Engineer: The target is a THAP4-like heme-binding beta-barrel domain-containing protein from Hyphomicrobiales.

Target sequence: MPAVAATEPGAGNAELARPSFTAEPVFRDLNLLGNWALDCRAPASPQNPHVATTAAGDGRVVETHDVGPEFASNLYHFVAAHRLDKDSVEARVLFRPGLEGEEAQTLVMRVGKDAKGVETRRTIYNRGDDGVRVRNGVALRSGLKTPVLRRCG

Starting minibinder: EFTKEEKEKIEEKEKKLEDLLEKVKEKFDNEEFIKNLKFIKGFVLNFNIDYDELDDLIEEAAEAIDEEDEEKIDKVSDKFKKLQNKAIKFL

Predicted structure:
Amino acid sequence: MPAVAATEPGAGNAELARPSFTAEPVFRDLNLLGNWALDCRAPASPQNPHVATTAAGDGRVVETHDVGPEFASNLYHFVAAHRLDKDSVEARVLFRPGLEGEEAQTLVMRVGKDAKGVETRRTIYNRGDDGVRVRNGVALRSGLKTPVLRRCG
Amino acid sequence: EFTKEEKEKIEEKEKKLEDLLEKVKEKFDNEEFIKNLKFIKGFVLNFNIDYDELDDLIEEAAEAIDEEDEEKIDKVSDKFKKLQNKAIKFL
């Protein structure tokens, strides 16, 4: 018997086809708000970004990637999202909204837990202006697996 | 979490970029090239960097530095800036 979140694509999907700020409820359902890093105990750096994912109050989710003091943080606005299954979300995001290099992207993120029960998240798909960049958790240009981020404090 | 092979690739690229940085700082007063190299070194873990393209640019940079050719240095610096622009668009 199908139950469930996987059978609710209509509500989220219809809104993803229009400019709407529907990301927040989906991010809350999957517990994606909060702080994340590869290593929560190490300082922010390009190899260990500290990710802050927060609700903007209007249905957007704003995410900053703090990569240390030598570089400006990266900024993302998630404007729409829908669940693909119990652990995954497809989202539309604006990278650097209103700034030089602004780009609309499609992301799929998967949530989970590590062996110690710490919540994790990982990007498994990303498409931007030049096509698909991450597929099945692998960055196509580098061959590297995308990182597993852990919830911090 | 990266495999041993993935970590070795990343460390290899970081080492090569650090070596270029040291040479540029020693031989040239080119603040823009130093900035562009520091950026790419910091983001070598970035998943939208084409490692073959990066290797080619590193070799081109090493040649330009050894020849002390300011026109080639400016050209390769621009190529690193273009790679930087690709890298900052992801995750």
């Amino acid at each position: 018997m199908p139950a469930v979140a996987a059978t609710e694509p209509g509500a989220g999907n219809a809104e993803l086809a229009r400019p709407s700020f529907t990301a927040e409820p989906v991010f809350r359902d999957l517990n994606l708000l909060g702080n994340w890093a590869l290593d929560c105990r190490a300082p922010a750096s390009p190899q260990n970004p500290h990710v802050a994912t927060t609700a903007a109050g209007d249905g957007r989710v704003v995410e900053t990637h703090d990569v240390g003091p030598e570089f400006a943080s990266n900024l993302y606005h998630f404007v729409a999202a829908h669940r693909l299954d119990k652990d995954s979300v497809e989202a539309r995001v604006l990278f650097r909204p209103g700034l030089e290099g602004e780009e609309a992207q499609t992301l799929v993120m998967r949530v989970g837990k590590d062996a110690k029960g710490v919540e994790t998240r990982r990007t498994i798909y990303n498409r931007g202006d030049d096509g698909v960049r991450v597929r099945n958790g692998v960055a196509l240009r580098s061959g590297l697996k995308t990182p597993v981020l852990r919830r911090c404090g | 979490e990266f495999t041993k092979e993935e970590k070795e690739k990343i460390e290899e690229k970081e080492k090569k970029l650090e070596d270029l940085l040291e040479k540029v700082k020693e031989k040239f007063d080119n603040e823009e090239f130093i900035k562009n190299l520091k950026f790419i070194k910091g983001f070598v873990l970035n998943f939208n960097i084409d490692y073959d393209e990066l290797d080619d640019l590193i070799e081109e940079a090493a040649e330009a530095i050894d020849e002390e050719d300011e026109e080639k240095i400016d050209k390769v610096s621009d190529k690193f800036k273009k790679l930087q622009n690709k890298a900052i668009k992801f995750l």

Analyst: Every structure and every shift in binding here is computed, and none is confirmed by measurement.

Engineer: What does I10D/K38R do to the binder?

Analyst: It is predicted to bind worse. In binder helix 1, Ile10 rests on target Leu144, while Lys38 in helix 2 grazes target Phe71. The variant has no reliable placement. Aspartate probably suits a hydrophobic partner poorly, but the two changes cannot be separated.

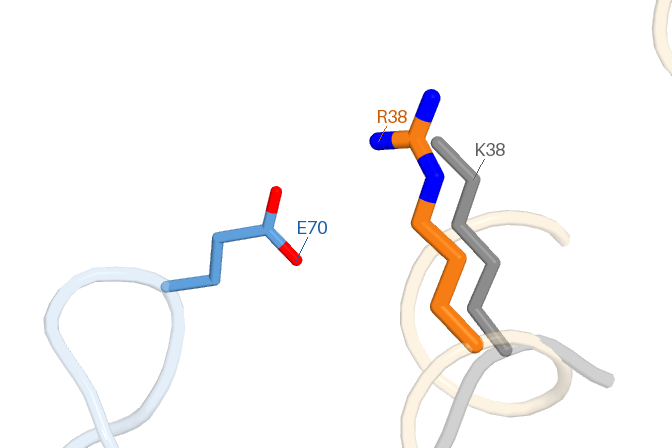
K38R near target Glu70, with the old side chain gray, the new one orange and target residues blue. The close-ups each come from a single predicted structure, whose polar contacts are dashed; the text counts only contacts that most of the models share.

Engineer: And I49E/F90K, both in binder loops?

Analyst: The calculation disfavors it. Ile49 lies at the edge of target Arg141 and Ser142, and Phe90 leans on target Arg133. The new arrangement is uncertain, though trading an aromatic ring for a positive charge beside arginine could be costly.

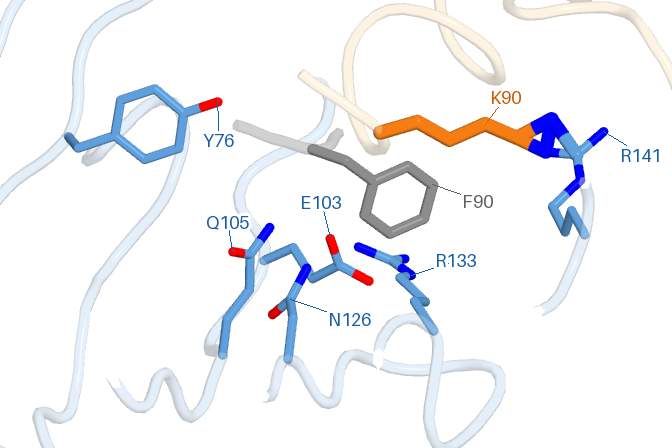
F90K with target Gln105, Arg133 and Arg141.

Engineer: How about E14H/L91H?

Analyst: Predicted binding is about the same. Position 14 in helix 1 gives up its hydrogen bond to target Gln47. At the binder's tail, Leu91's backbone bond to target Tyr76 gives way to His91 bonding with target Glu63 and Thr123 and touching Tyr76, Phe78 and Leu107. Gains and losses may cancel, and the start remains the reference.

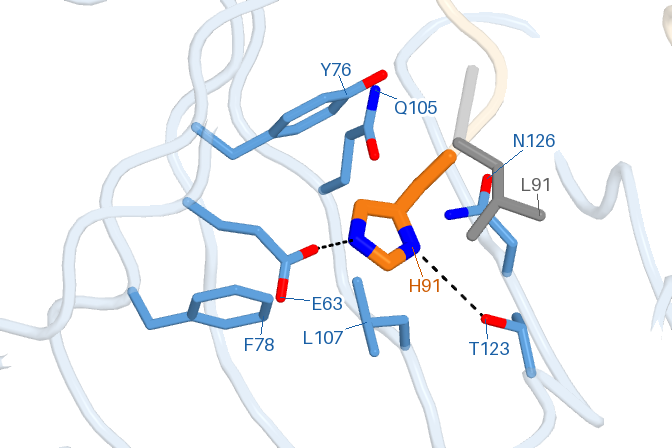
L91H among target Glu63, Tyr76, Phe78, Leu107 and Thr123.

Engineer: What happens with A62V/F90K?

Analyst: It is a poorer predicted binder, with no dependable pose. Ala62 in helix 3 has no lasting target contact, whereas Phe90 meets target Arg133. Both variants with Lys90 fall behind, which suggests the ring matters without isolating it.

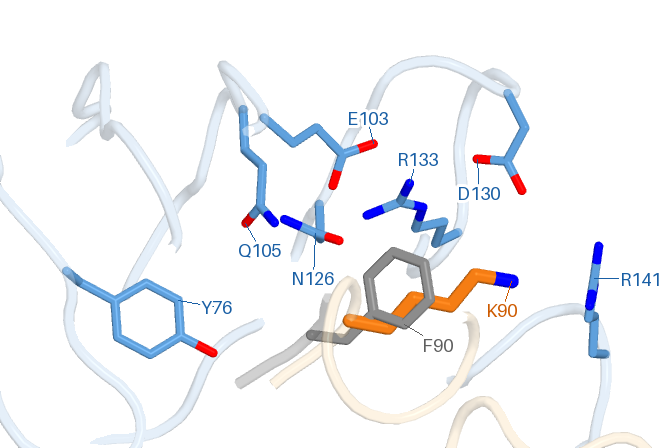
F90K near target Asp130, Arg133 and Arg141.

Engineer: What about E14Q/G42I?

Analyst: By the model, it is less likely to bind. Glu14 and the backbone of Gly42, in helix 2, both hydrogen-bond to target Gln47. The variant's position is unresolved, but a branched side chain replacing glycine might obstruct that close approach.

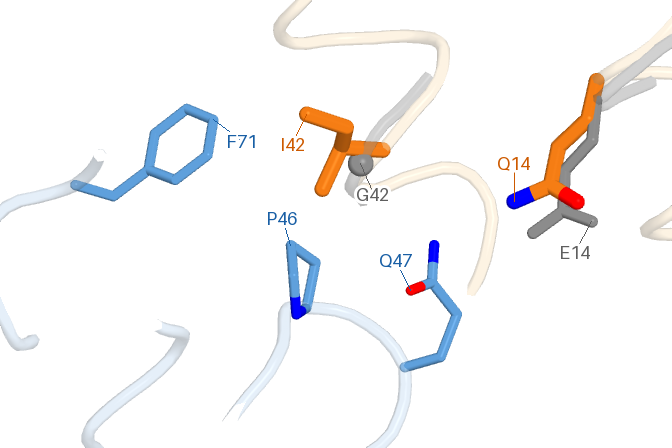
G42I and E14Q around target Pro46, Gln47 and Phe71.

Engineer: And E6S/L91W?

Analyst: The calculation has no clear preference, so the reference stays. Glu6 in helix 1 lies against target Leu144 and bonds to the Lys145 backbone; the shorter serine only brushes Leu144. Trp91 trades the backbone bond to target Tyr76 for packing on Pro49, His65 and Tyr76, perhaps compensating.

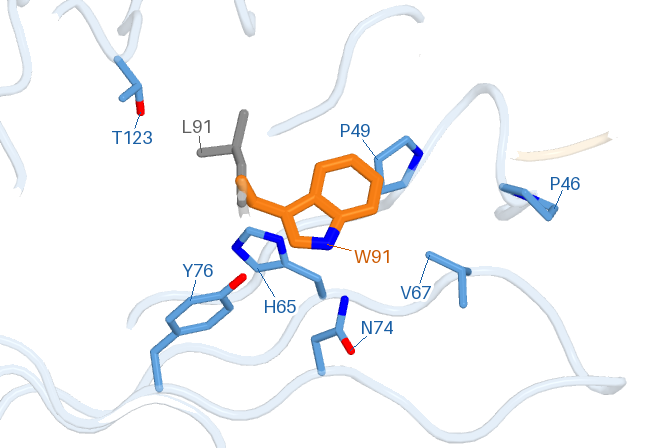
L91W beside target Pro49, His65 and Tyr76.

Engineer: How does E6G/I49V fare?

Analyst: It is predicted to destabilize the complex, and its docking is unclear. Glycine removes the side chain that reaches target Leu144 and Lys145, and can loosen a helix. Valine shortens a peripheral loop residue. Either could contribute.

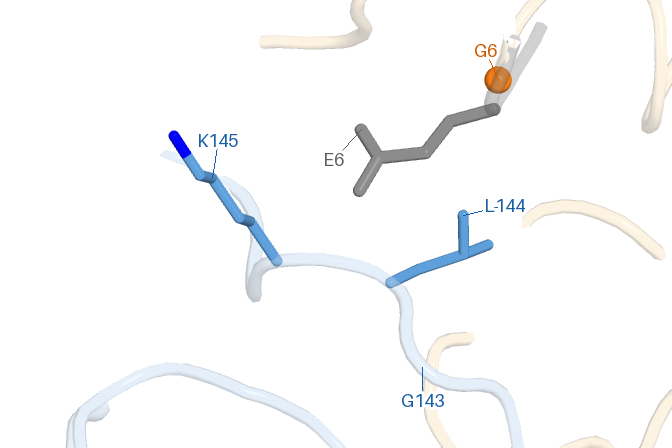
E6G opposite target Gly143, Leu144 and Lys145.

Engineer: What comes of F2N/K86E?

Analyst: It is a better predicted binder and becomes the reference. Near the binder's N-terminus, Phe2 grazes target Lys145, and Asn2 lightly touches both Leu144 and Lys145. In helix 4, Lys86 sits near the like-charged target Arg141, but Glu86 has a like-charged neighbor too, target Asp130. Binder Ile88 gains a backbone bond to target Tyr76. That may help, though the contacts do not clearly explain the gain.

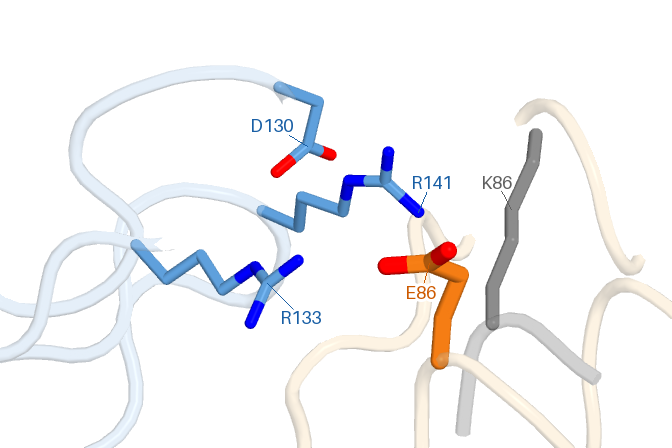
K86E with target Asp130, Arg133 and Arg141.

Engineer: On that reference, what about F43K/I49E?

Analyst: Predicted binding is worse. Phe43 in helix 2 covers target Pro46 and Val67, a nonpolar patch likely to suit lysine poorly. No trustworthy pose emerges, and Glu49, present in an earlier disfavored variant, may share responsibility.

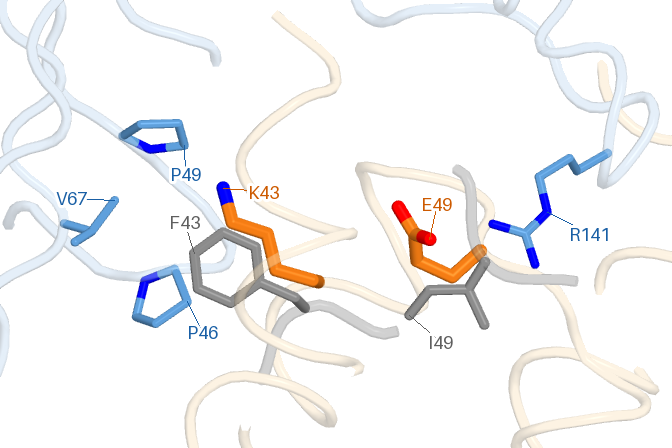
F43K and I49E with target Pro46, Pro49, Val67 and Arg141.

Engineer: And N48L/I49P, in the loop after helix 2?

Analyst: This pair is disfavored by the calculation. Asn48 only skims target Arg133 and Arg141, and Ile49 is similarly marginal. The variant cannot be placed with confidence. Proline may restrict the loop's shape, but that is conjecture.

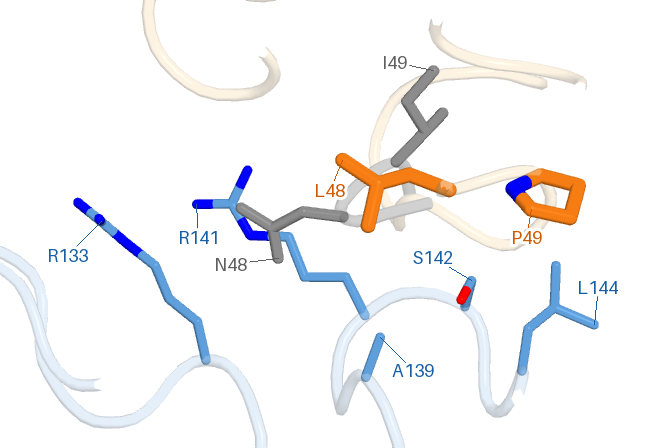
N48L/I49P laid onto the earlier design's pose, near target Arg133, Arg141 and Ser142.

Engineer: What does E6Q/N46L give?

Analyst: It is predicted to stabilize the complex, and both changes carry forward. Gln6 keeps glutamate's packing on target Leu144 and adds a bond to the Gly143 backbone, which an amide, unlike a carboxylate, can donate. At the end of helix 2, a light touch on target Pro147 by Asn46 becomes one on Ser142 and Leu144 by Leu46. Binder Lys35 also gains a bond to the target Glu70 backbone, and binder Phe39 settles on target Pro46 and Val67, so the benefit may be distributed.

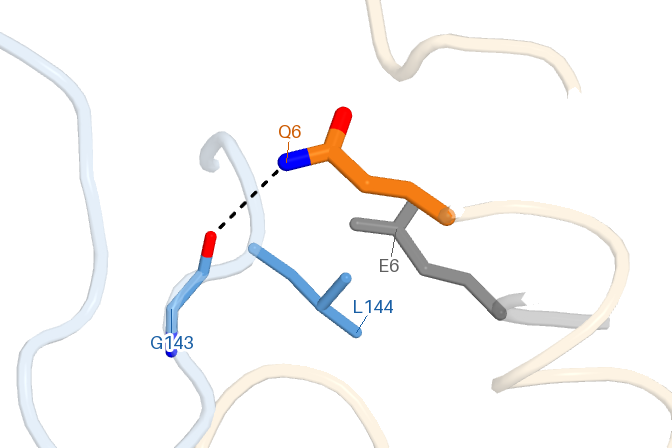
E6Q beside target Gly143 and Leu144.

Engineer: What about F47G/N48F?

Analyst: It is predicted to bind far better and is the new reference. In the binder loop, Phe47 packs against target Ala139, Leu144, Thr146 and Pro147, while Asn48 does little. Afterward, Phe48 takes over Ala139, Thr146 and Pro147, and Gly47 keeps the backbone bond to target Ser142. Binder Leu46 now reaches target Pro147, and binder Asp50 meets target Arg141. Glycine's flexibility plausibly lets the loop present the ring from a better position, though only the pair is tested.

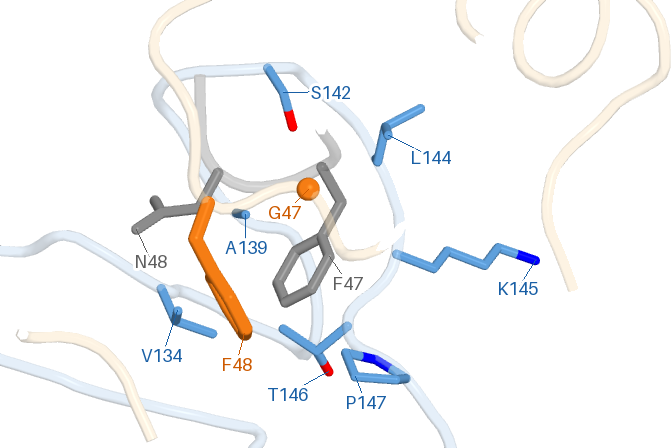
F47G/N48F against target Ala139, Ser142, Thr146 and Pro147.

Engineer: And K15E/L91M?

Analyst: Predicted binding is essentially unchanged, and the reference holds. Position 15 in helix 1 makes no steady target contact with either charge. Leu91 now touches target His65 and bonds through its backbone to Thr123; Met91 keeps His65 and reaches target Pro49 but lacks that bond. The tail seems tolerant.

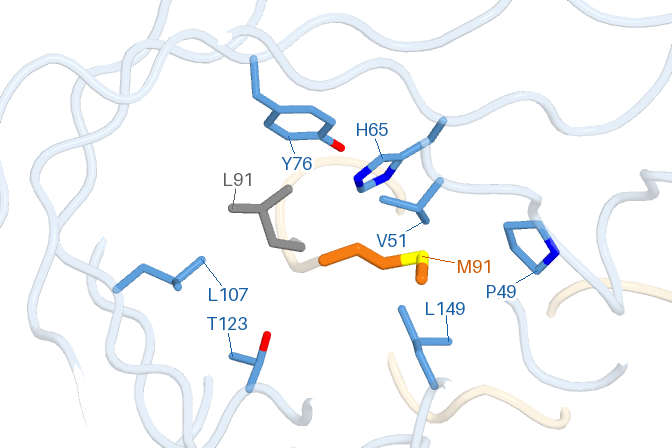
L91M with target Pro49, His65 and Thr123.

Engineer: How does D50F/L91W compare?

Analyst: It is less likely to bind, by the model. Loop residue Phe50 still lies on target Arg141, without aspartate's complementary charge. Trp91 spreads over target Pro49, His65, Pro147 and Leu149, but binder Leu46 loses Pro147, and binder Tyr51 loses its backbone bond with Arg141. Since Trp91 appears in an earlier neutral variant, Phe50 is suspect, although the backgrounds differ.

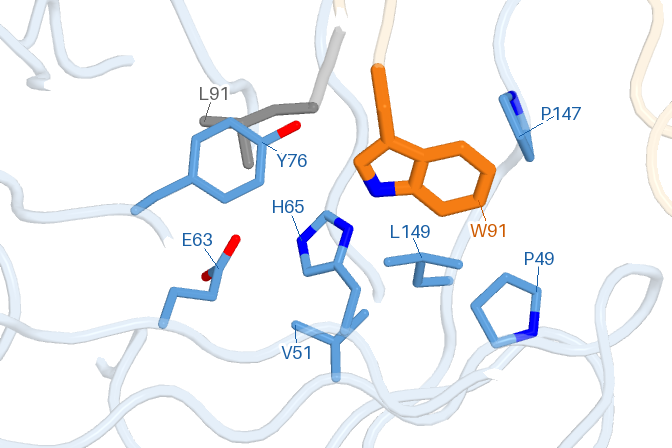
L91W among target Pro49, His65, Pro147 and Leu149.

Engineer: What about K38E/L46V, both in helix 2?

Analyst: It is a far poorer predicted binder. Lys38 forms a salt bridge with target Glu70, whereas Glu38 carries the same charge as that partner and makes no steady contact. Leu46 spans target Pro49 and Pro147, but the shorter valine keeps only Pro147. The bonds from binder Lys35 and Tyr51 to the target backbone also disappear. Both charge and reach probably matter.

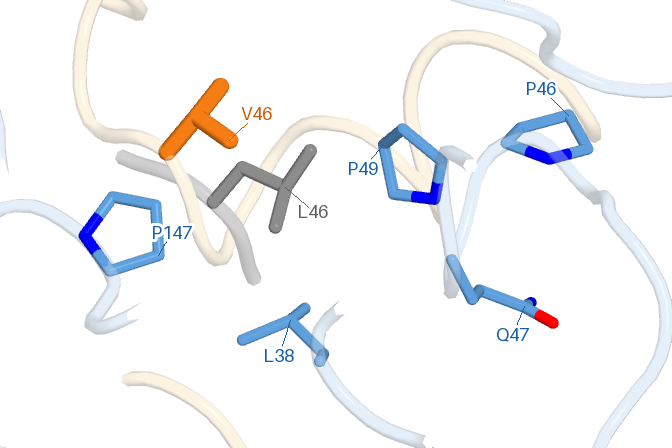
L46V near target Pro49 and Pro147.

Engineer: And Q6T/I49L?

Analyst: The model predicts that it destabilizes the complex. Threonine seems too short to replace Gln6, losing the bond to target Gly143 and only grazing Ser142 and Leu144. Leu49 stays peripheral, like isoleucine, yet binder Leu46 leaves target Pro147 and Tyr51's backbone bond goes, so a loop disturbance may contribute.

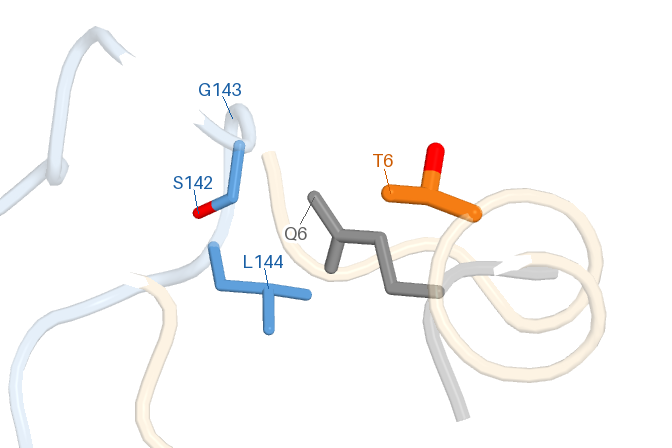
Q6T opposite target Ser142, Gly143 and Leu144.

Engineer: What does K35L/D50Q do?

Analyst: The calculation strongly disfavors it. In helix 2, Leu35 retains lysine's packing on target Glu70 and Phe71 but cannot bond to the Glu70 backbone. Gln50 shifts from target Arg141 to Leu144, binder Phe48 loses target Ala139, and Tyr51's backbone bond breaks. A new salt bridge from binder Glu53 to Arg141 apparently does not compensate.

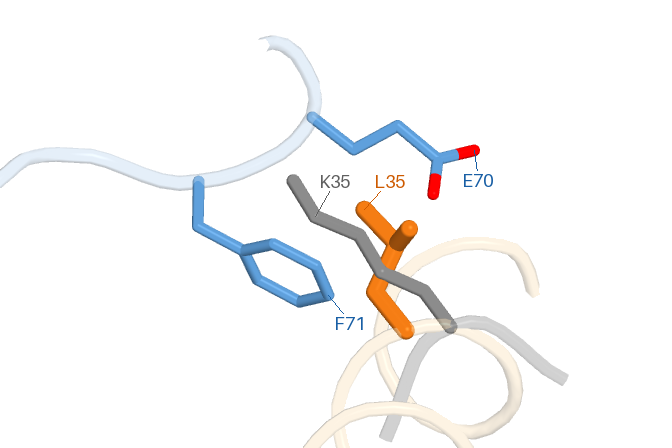
K35L beside target Glu70 and Phe71.

Engineer: Which design is best overall?

Analyst: The one carrying F2N/E6Q/N46L/F47G/N48F/K86E. It is predicted to bind far better than the start, with a confidently modelled interface.

Final sequence: ENTKEQKEKIEEKEKKLEDLLEKVKEKFDNEEFIKNLKFIKGFVLLGFIDYDELDDLIEEAAEAIDEEDEEKIDKVSDKFKKLQNEAIKFL

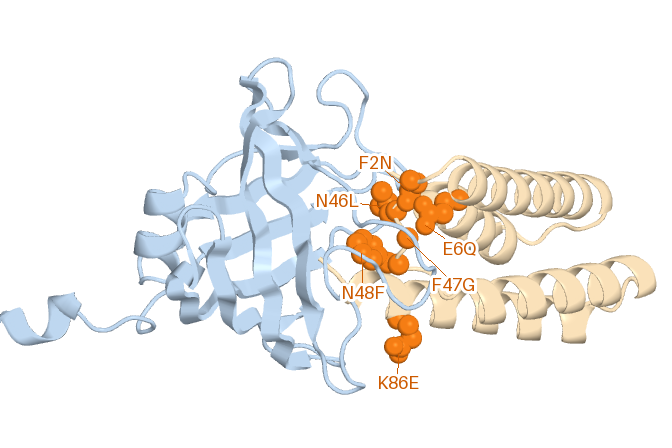
The final complex, with the target pale blue, the binder pale orange and side chains that differ from the start as orange spheres.

Engineer: So what does this target want from a binder?

Analyst: The predictions favor a close fit along the target loop from Ala139 to Pro147. On the binder, that means glycine at 47 paired with an aromatic ring at 48, leucine at 46, aspartate at 50, and Tyr51's backbone bonded to target Arg141. Glutamine at 6 and hydrophobic Ile10 attend to target Gly143 and Leu144.

In helix 2, they favor lysines at 35 and 38 facing target Glu70, phenylalanines at 39 and 43 over the target's Pro46, Val67 and Phe71 patch, and glycine at 42 beside target Gln47. At the tail, binder Ile88, Lys89 and Leu91 make backbone bonds to target strands and Phe90 meets target Arg133 and Arg141, while the side chain at 91 has some latitude.

They argue against charges at binder positions 10, 43 and 90, an acid at 38, shorter side chains at 46, and disturbing Ile49 or Asp50. Because every change comes paired, these preferences for individual positions remain inferences.